# Substitutions in a minibinder against a MarR family regulator

The target is a MarR family DNA-binding transcriptional regulator from Papillibacter cinnamivorans.

Target sequence: MQFSYLTNMEEKRMIEGVCEKRRPEEEPMSMLAAQVAHLLFHRMFAAAGATGVYPGQFVLLQHLSDTPGLSQKELGEKMHIRPSTITVLLRRMEKAELIERRRDENNQRIIRVYMTKKSEDVFLRVMQVTKEIETAMLLDFSQGERHQFREYLQRARSNLASGQEPFENGPDGPIPCHSRKGNHTC

Starting minibinder: MFDDDDDDDDDELERYFQILFELAPPKEWEALFSGNFSEKFIRDALDAVREFEDKMAEIEATNGDEDEMDAAYDKYQEKLDAIAEANQ

Predicted starting complex, target first:
Amino acid sequence: MQFSYLTNMEEKRMIEGVCEKRRPEEEPMSMLAAQVAHLLFHRMFAAAGATGVYPGQFVLLQHLSDTPGLSQKELGEKMHIRPSTITVLLRRMEKAELIERRRDENNQRIIRVYMTKKSEDVFLRVMQVTKEIETAMLLDFSQGERHQFREYLQRARSNLASGQEPFENGPDGPIPCHSRKGNHTC
Amino acid sequence: MFDDDDDDDDDELERYFQILFELAPPKEWEALFSGNFSEKFIRDALDAVREFEDKMAEIEATNGDEDEMDAAYDKYQEKLDAIAEANQ
């Protein structure tokens, strides 16, 4: 559907005699980036659906993989969601056997959260699938091309993050969870 | 930007997208990222998130219990399911 619009513009150019047919590499780069992001997430959803874990649950499991035994409060802070929301999320994940809650051995008032064997297996499978998807995306890229592509993506992300006053609090408000800890999964 | 509520709209939109991204059930996730969603679907989903967030803030302010939190989350999920069905 969207490409019929582009085709019509190429025909108008040819009719008006303005210039030669536009080459594919001249498509707006923002449109290309959106298409790539769409395809990546679509493939991730297909793989995640097979595992039975929702993407939001995966984000929480990633925090627990990085730091086993985080408290419920610490998880809410890392995910930047309110205490009532993390409470419900954890209760539902515990019922699904994706996490376990245990009292801290040194302070019985603190309840620590851990991944189960089930969620560890799912997490590893999602990580493997993510790697496979990235490998497919970079097919026929040389090592030098992969390095440069990463550099360009990082720079574009930084440019958009520094210019996004409509989506960030202006002076130095960190993007909540996406870039604050240098996490590459954002 | 102006020094009033206009900045609140932009921050709230980002926050609502983050919540939708992190907490949405798989059906709504697939619709959001499949590219088969309408402007109405997006607006309805963000409204559902806003209602959920307002309710959870109210529950916290009134020291509500976890059953109230579960009920709010259930209502949120039911609304997202209905929105996803309507936009299939």
């Amino acid at each position: 559907m969207q490409f019929s619009y582009l085709t019509n513009m190429e025909e108008k150019r040819m009719i008006e005699g303005v210039c030669e047919k536009r080459r594919p590499e001249e498509e707006p780069m923002s449109m290309l980036a959106a298409q790539v992001a769409h395809l990546l997430f679509h493939r991730m959803f297909a793989a995640a659906g097979a595992t039975g874990v929702y993407p939001g649950q995966f984000v929480l499991l990633q925090h627990l993989s990085d730091t086993p035994g985080l408290s419920q409060k610490e998880l809410g802070e890392k995910m930047h969601i309110r205490p009532s929301t993390i409470t419900v999320l954890l209760r539902r994940m515990e019922k699904a056997e994706l996490i376990e809650r245990r009292r801290d051995e040194n302070n019985q008032r603190i309840i620590r959260v851990y991944m189960t064997k089930k969620s560890e297996d799912v997490f590893l499978r999602v990580m493997q699938v993510t790697k496979e998807i990235e490998t497919a995306m970079l097919l026929d890229f040389s090592q030098g091309e992969r390095h440069q592509f990463r550099e360009y993506l990082q720079r574009a992300r930084s440019n958009l993050a520094s210019g996004q006053e409509p989506f960030e609090n202006g002076p130095d408000g960190p993007i909540p969870c996406h870039s604050r800890k240098g996490n590459h999964t954002c | 930007m102006f020094d009033d509520d206009d900045d609140d709209d932009d921050d709230e939109l980002e926050r609502y997208f983050q919540i939708l991204f992190e907490l949405a059930p798989p059906k709504e996730w697939e619709a959001l990222f499949s590219g088969n969603f309408s402007e109405k679907f997006i607006r309805d989903a963000l409204d559902a998130v806003r209602e959920f967030e307002d309710k959870m803030a109210e529950i916290e302010a009134t020291n509500g219990d976890e059953d109230e939190m579960d009920a709010a989350y259930d209502k949120y999920q039911e609304k997202l399911d209905a929105i996803a069905e309507a936009n299939q």

Every structure here, and every verdict on whether binding gains, loses or holds steady, comes from computation rather than measurement.

## Helices 3 and 4 of the binder

Step 1 makes Y73R, and predicted affinity falls sharply. In the parent, the best design so far, Tyr73 rests against the target's Val88 and Arg92. The variant has no reliable modelled pose, but arginine probably suits this site poorly because it replaces an aromatic surface with a positive charge beside Arg92.

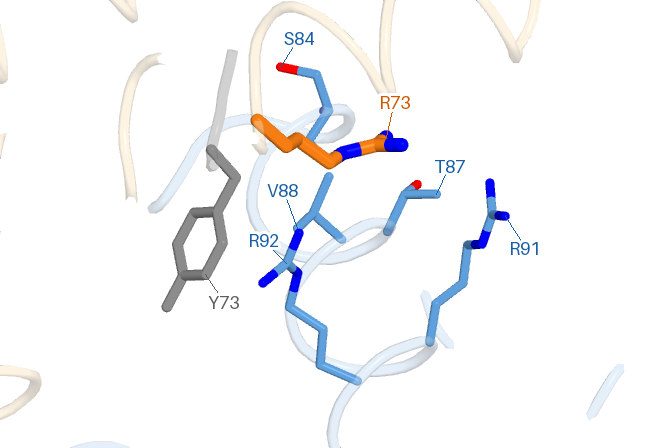
Y73R, overlaid on the parent's pose near the target's Val88, Arg91 and Arg92, with the old side chain gray, the new one orange and target residues blue. The close-ups each come from a single predicted structure, whose polar contacts are dashed; a bond that most other predictions lack is treated as absent in the text.

Step 2, M69Y, is expected to give a weaker binder. The parent's Met69 lies against the target's Ser84, Thr87 and Val88. The variant cannot be placed with confidence; a broad, rigid ring may fit less well here than a flexible chain.

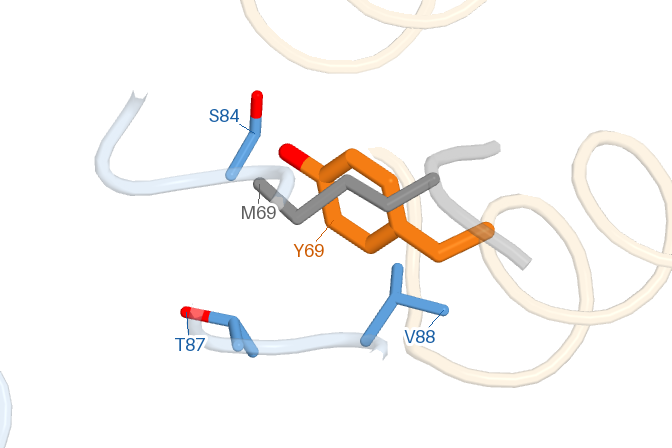
M69Y beside the target's Ser84, Thr87 and Val88.

With M56Q in step 3, predicted affinity drops steeply. The binder's Met56 packs against the target's Ser84, and no dependable pose emerges with glutamine. The two side chains are similar in size, which suggests that the nonpolar character of methionine matters.

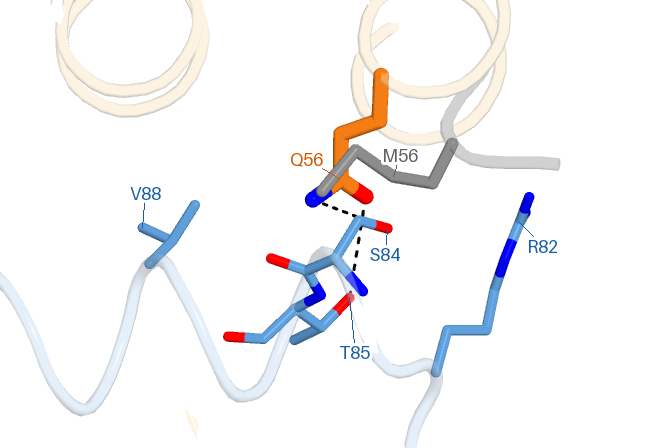
M56Q with the target's Arg82, Ser84, Thr85 and Val88.

Step 4 combines P25D + E53Q + E66H + D70A and is expected to bind far more weakly. The parent's Pro25 only grazes the target's Tyr54, but Glu53 forms a salt bridge with the target's Arg82, and Glu66 and Asp70 both pair with its Arg91. Removing these acids together is a plausible cause, although the pose is uncertain and no substitution can be singled out.

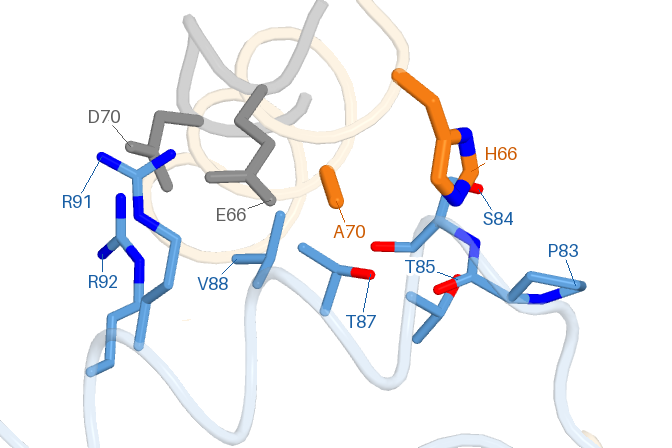
E66H and D70A, overlaid on the parent's pose near the target's Thr87, Arg91 and Arg92.

In step 5, D10M + L13V + S34L + Y73E lowers predicted affinity greatly and leaves the pose unresolved. The parent's Asp10 and Leu13 have no lasting target contact, and Ser34 just brushes the target's His38. Suspicion therefore falls on the loss of Tyr73. Glutamate should complement the target's Arg92, so this result and step 1 hint that the ring matters more than either charge.

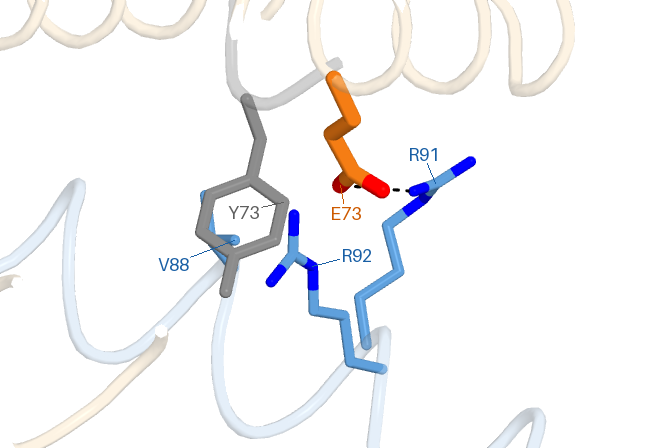
Y73E beside the target's Val88, Arg91 and Arg92.

## Helices 1 and 2 and the charged contacts

Step 6, L23N + F52M, is expected to be a much weaker binder. The parent's Leu23 packs against the target's Leu89, while Phe52 makes only glancing contact with the target's Thr85. Asparagine is a poor partner for leucine, but a disturbance of the binder's own packing could also be responsible. With no trustworthy pose, the cause stays open.

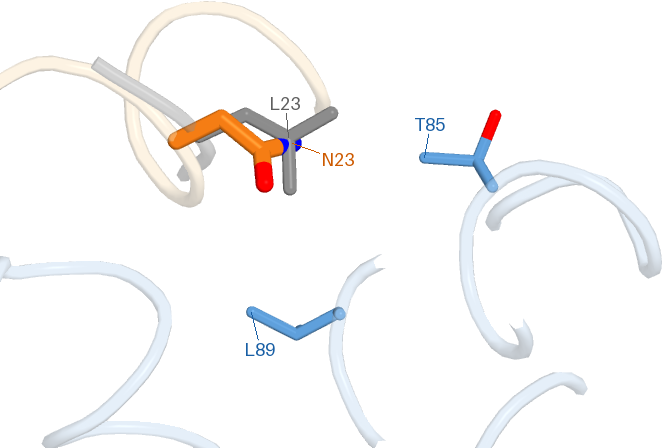
L23N near the target's Thr85 and Leu89.

Predicted affinity falls a long way with P26Y + M56Q in step 7, and the variant has no settled pose. The substitutions remove a proline that sits on the target's Tyr54 and the methionine against its Ser84. Because M56Q alone produces a large fall, this step says little about tyrosine at position 26.

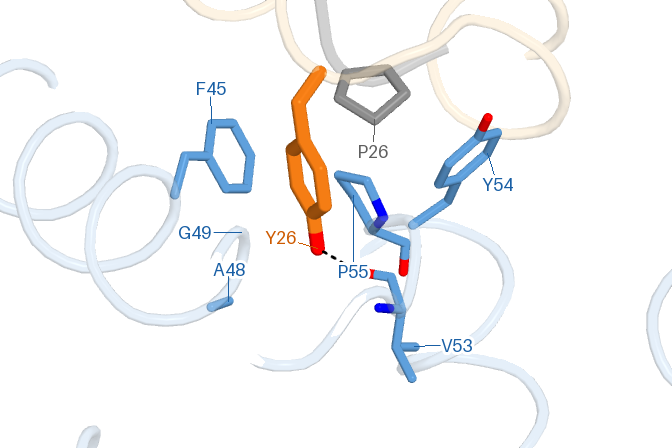
P26Y among the target's Phe45, Tyr54 and Pro55.

Step 8 makes Q18H + D70E, and predicted affinity rises. The binder's Gln18 scarcely reaches the target's Met79 and His80, whereas His18 hydrogen bonds to the Met79 backbone. The binder's Asp70 has a salt bridge to the target's Arg91 and a backbone hydrogen bond with Arg92; the longer Glu70 forms salt bridges with Arg91, Arg92 and Lys95. Either substitution could help, and the pose also shifts. This variant becomes the parent.

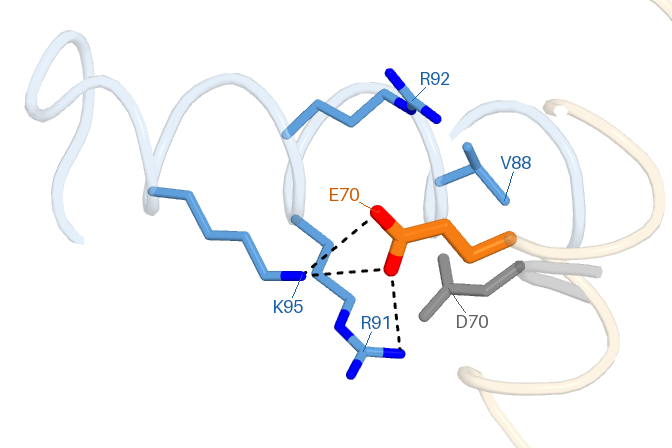
D70E with the target's Val88, Arg91, Arg92 and Lys95.

Step 9 introduces E66R, for which a far weaker binder is predicted. The parent's Glu66 packs against the target's Thr87 and Arg91, holding the latter through a salt bridge and a backbone hydrogen bond. The variant lacks a reliable pose, but reversing the charge presumably turns attraction to Arg91 into repulsion.

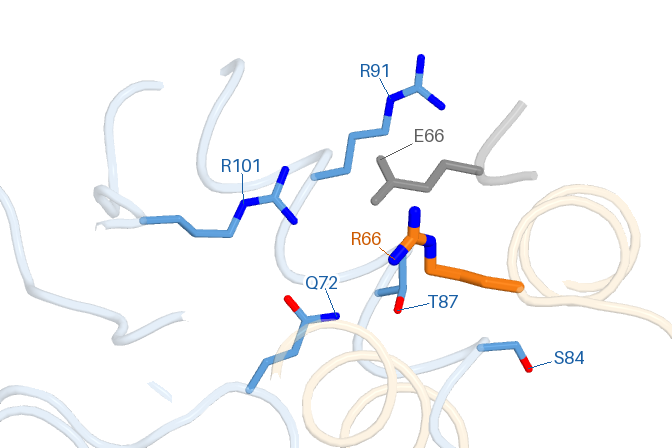
E66R, overlaid on the parent's pose near the target's Ser84, Thr87 and Arg91.

E22L, in step 10, is expected to give a stronger binder. The parent's Glu22 packs only against the target's Gly56. Leucine also reaches the target's Val59 and Met79, and its backbone hydrogen bonds to that of Gly56. A nonpolar side chain seems the better match for this hydrophobic patch. Elsewhere, the binder's Pro25 settles against the target's Tyr54, while the binder's Phe33 loses contact with the target's Phe45. Leu22 is carried forward.

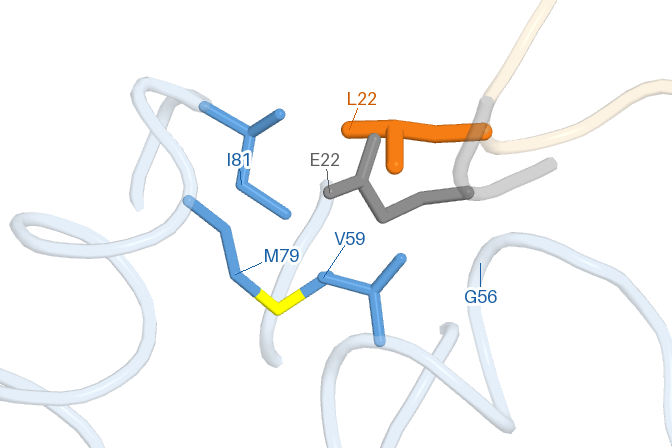
E22L among the target's Gly56, Val59, Met79 and Ile81.

Step 11, L13R, leaves predicted affinity about the same. Neither leucine nor arginine makes steady contact with the target, so the position appears to lie outside the interface. The parent keeps Leu13.

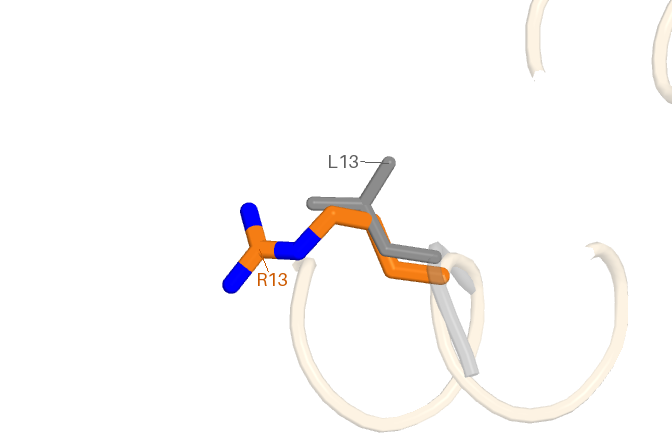
L13R, with no target residue near enough to be drawn.

Predicted affinity falls in step 12, with L22R + E70D. The binder's Arg22 keeps the backbone bond to the target's Gly56 and the packing on Val59, but gives up Met79. At binder position 70, glutamate pairs with the target's Arg91 and Lys95 in this parent, whereas aspartate engages Arg91 and Arg92 and misses Lys95. The binder's Phe52 gains contact with the target's Thr85. Poorer hydrophobic cover and shorter reach are both plausible causes, and the parent is retained.

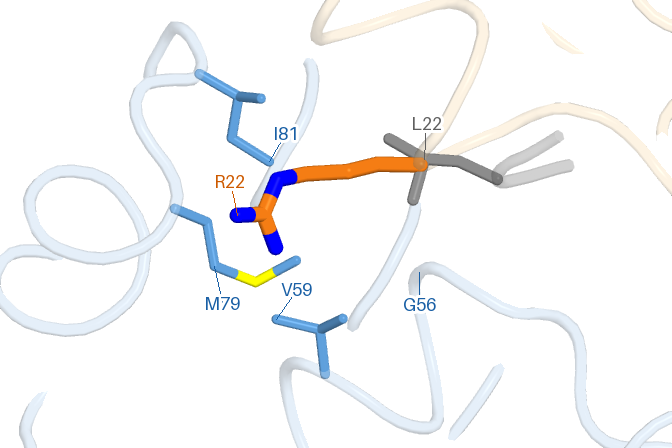
L22R with the target's Gly56, Val59, Met79 and Ile81.

Step 13 makes E53A, which is expected to be a weaker binder. The parent's Glu53 forms a salt bridge with the target's Arg82; alanine has no steady target contact, and the pose shifts. This single substitution supports a role for the ion pair, and Glu53 stays.

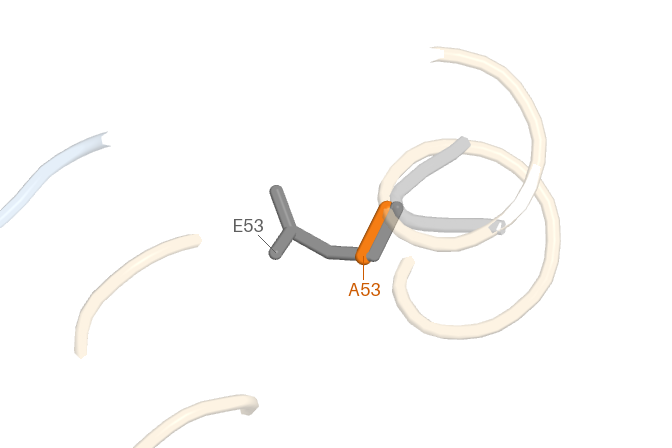
E53A, with the old binder overlaid on the new pose and no target residue close enough to show.

## The aromatic contacts and the edge of the interface

With P26L + M56K + D67P + M69L, step 14 brings a large fall in predicted affinity and no dependable pose. In the parent, Pro26 touches the target's Gly49 and Tyr54, Met56 its Ser84, and Met69 its Ser84, Thr87 and Val88, while Asp67 pairs with its Arg91. Lysine brings positive charge near the target's Arg82, and proline may distort helix 4, but these effects cannot be separated.

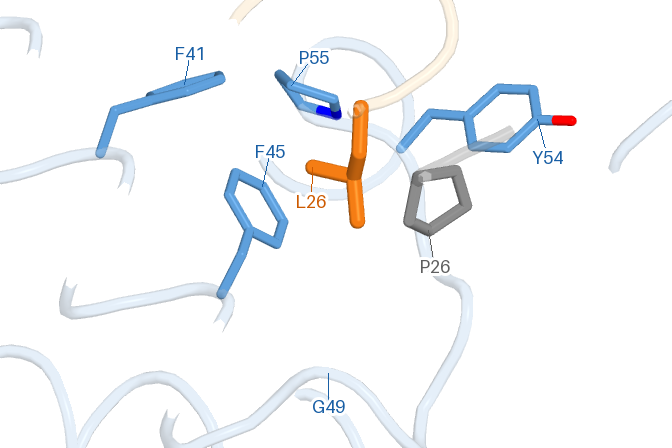
P26L near the target's Phe45, Gly49, Tyr54 and Pro55.

Step 15 combines L23T + F33M + F37Y + Y73F, and predicted affinity rises. The binder's Phe73 retains contact with the target's Val88 and Arg92 and adds Leu89, consistent with a preference for a ring here. The binder's Met33 trades the packing of Phe33 on the target's Phe41 for contacts with His38 and His42, including a backbone hydrogen bond to His38. The binder's Thr23 loses the faint contacts of Leu23, so leucine appears dispensable in this setting, and position 37 has no steady target contact before or after.

The pose shifts as well: the binder's Trp29 now packs against the target's His42, Glu30 hydrogen bonds to that same histidine, and Leu22 loses its backbone bond to the target's Gly56. No single substitution can take the credit, and all four pass into the new parent.

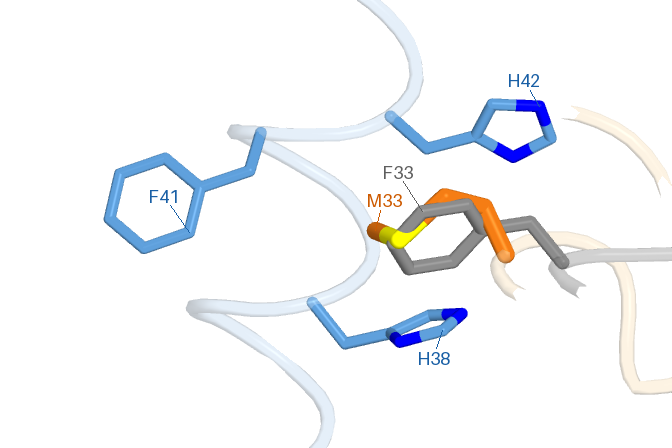
F33M, with the old binder overlaid on the new pose beside the target's His38, Phe41 and His42.

In step 16, D8N + W29L makes little difference to predicted affinity. Binder position 8 has no steady target contact with either residue. Leu29 preserves the packing of tryptophan on the target's Phe45 and Pro55 but loses His42. As the pose shifts, the binder's Met33 leaves the target's His38 and His42 for Phe45, which may compensate. The parent is unchanged.

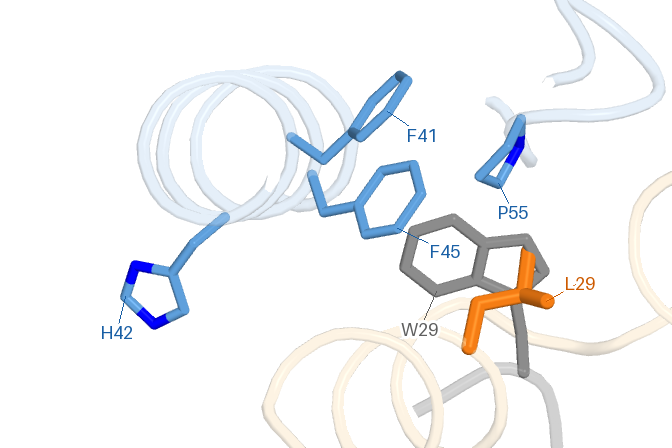
W29L among the target's Phe41, His42, Phe45 and Pro55.

Step 17 tries L13R in the current parent, and predicted affinity holds roughly level. Where leucine has no steady contact, arginine now forms a salt bridge with the target's Glu10 in a shifted pose. An ion pair at an exposed edge may be worth little, and the substitution is not kept.

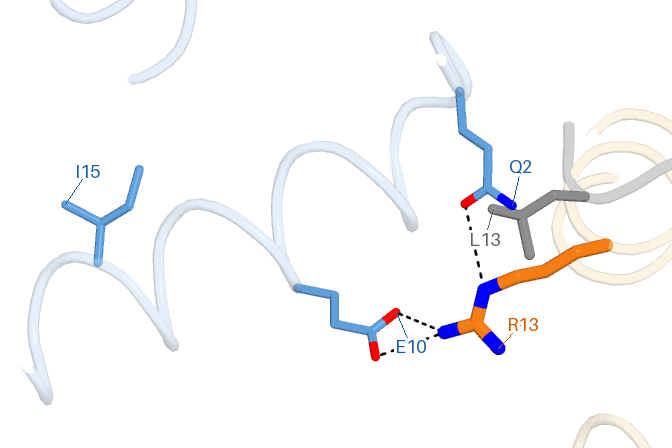
L13R near the target's Gln2, Glu10 and Ile15.

## What the target asks of a binder

The best design is that of step 15. It carries Q18H + E22L + L23T + F33M + F37Y + D70E + Y73F and is expected to bind far more strongly than the starting design.

Final sequence: MFDDDDDDDDDELERYFHILFLTAPPKEWEALMSGNYSEKFIRDALDAVREFEDKMAEIEATNGDEDEMEAAFDKYQEKLDAIAEANQ

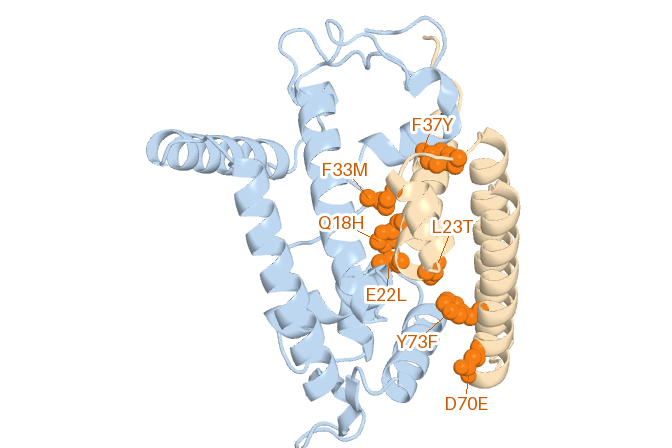
The final complex, with the target pale blue, the binder pale orange and side chains that differ from the start as orange spheres.

The predictions favor acidic side chains opposite the target's basic residues. The binder's Glu53 and Glu60 face Arg82; Glu66, Asp67 and Glu70 surround Arg91, with Glu70 also reaching Lys95; and Asp74 pairs with Arg92. Single substitutions support the acids at 53 and 66 most directly.

Between these charges, the predictions favor nonpolar packing: methionine at binder positions 56 and 69 against the target's Ser84 and Thr87, and an aromatic ring at 73 against its Val88, Leu89 and Arg92. Leucine at 22 suits the target's Val59 and Met79. The binder's His18 and Met33 belong to improved designs, although neither is tested alone. Position 29 appears to accept tryptophan or leucine against the target's Phe45 and Pro55, and position 13 tolerates arginine without gain.

On the same computed evidence, a binder should avoid a positive charge at 66, a charge in place of the ring at 73, a polar side chain at 56, tyrosine at 69 and loss of the acid at 53.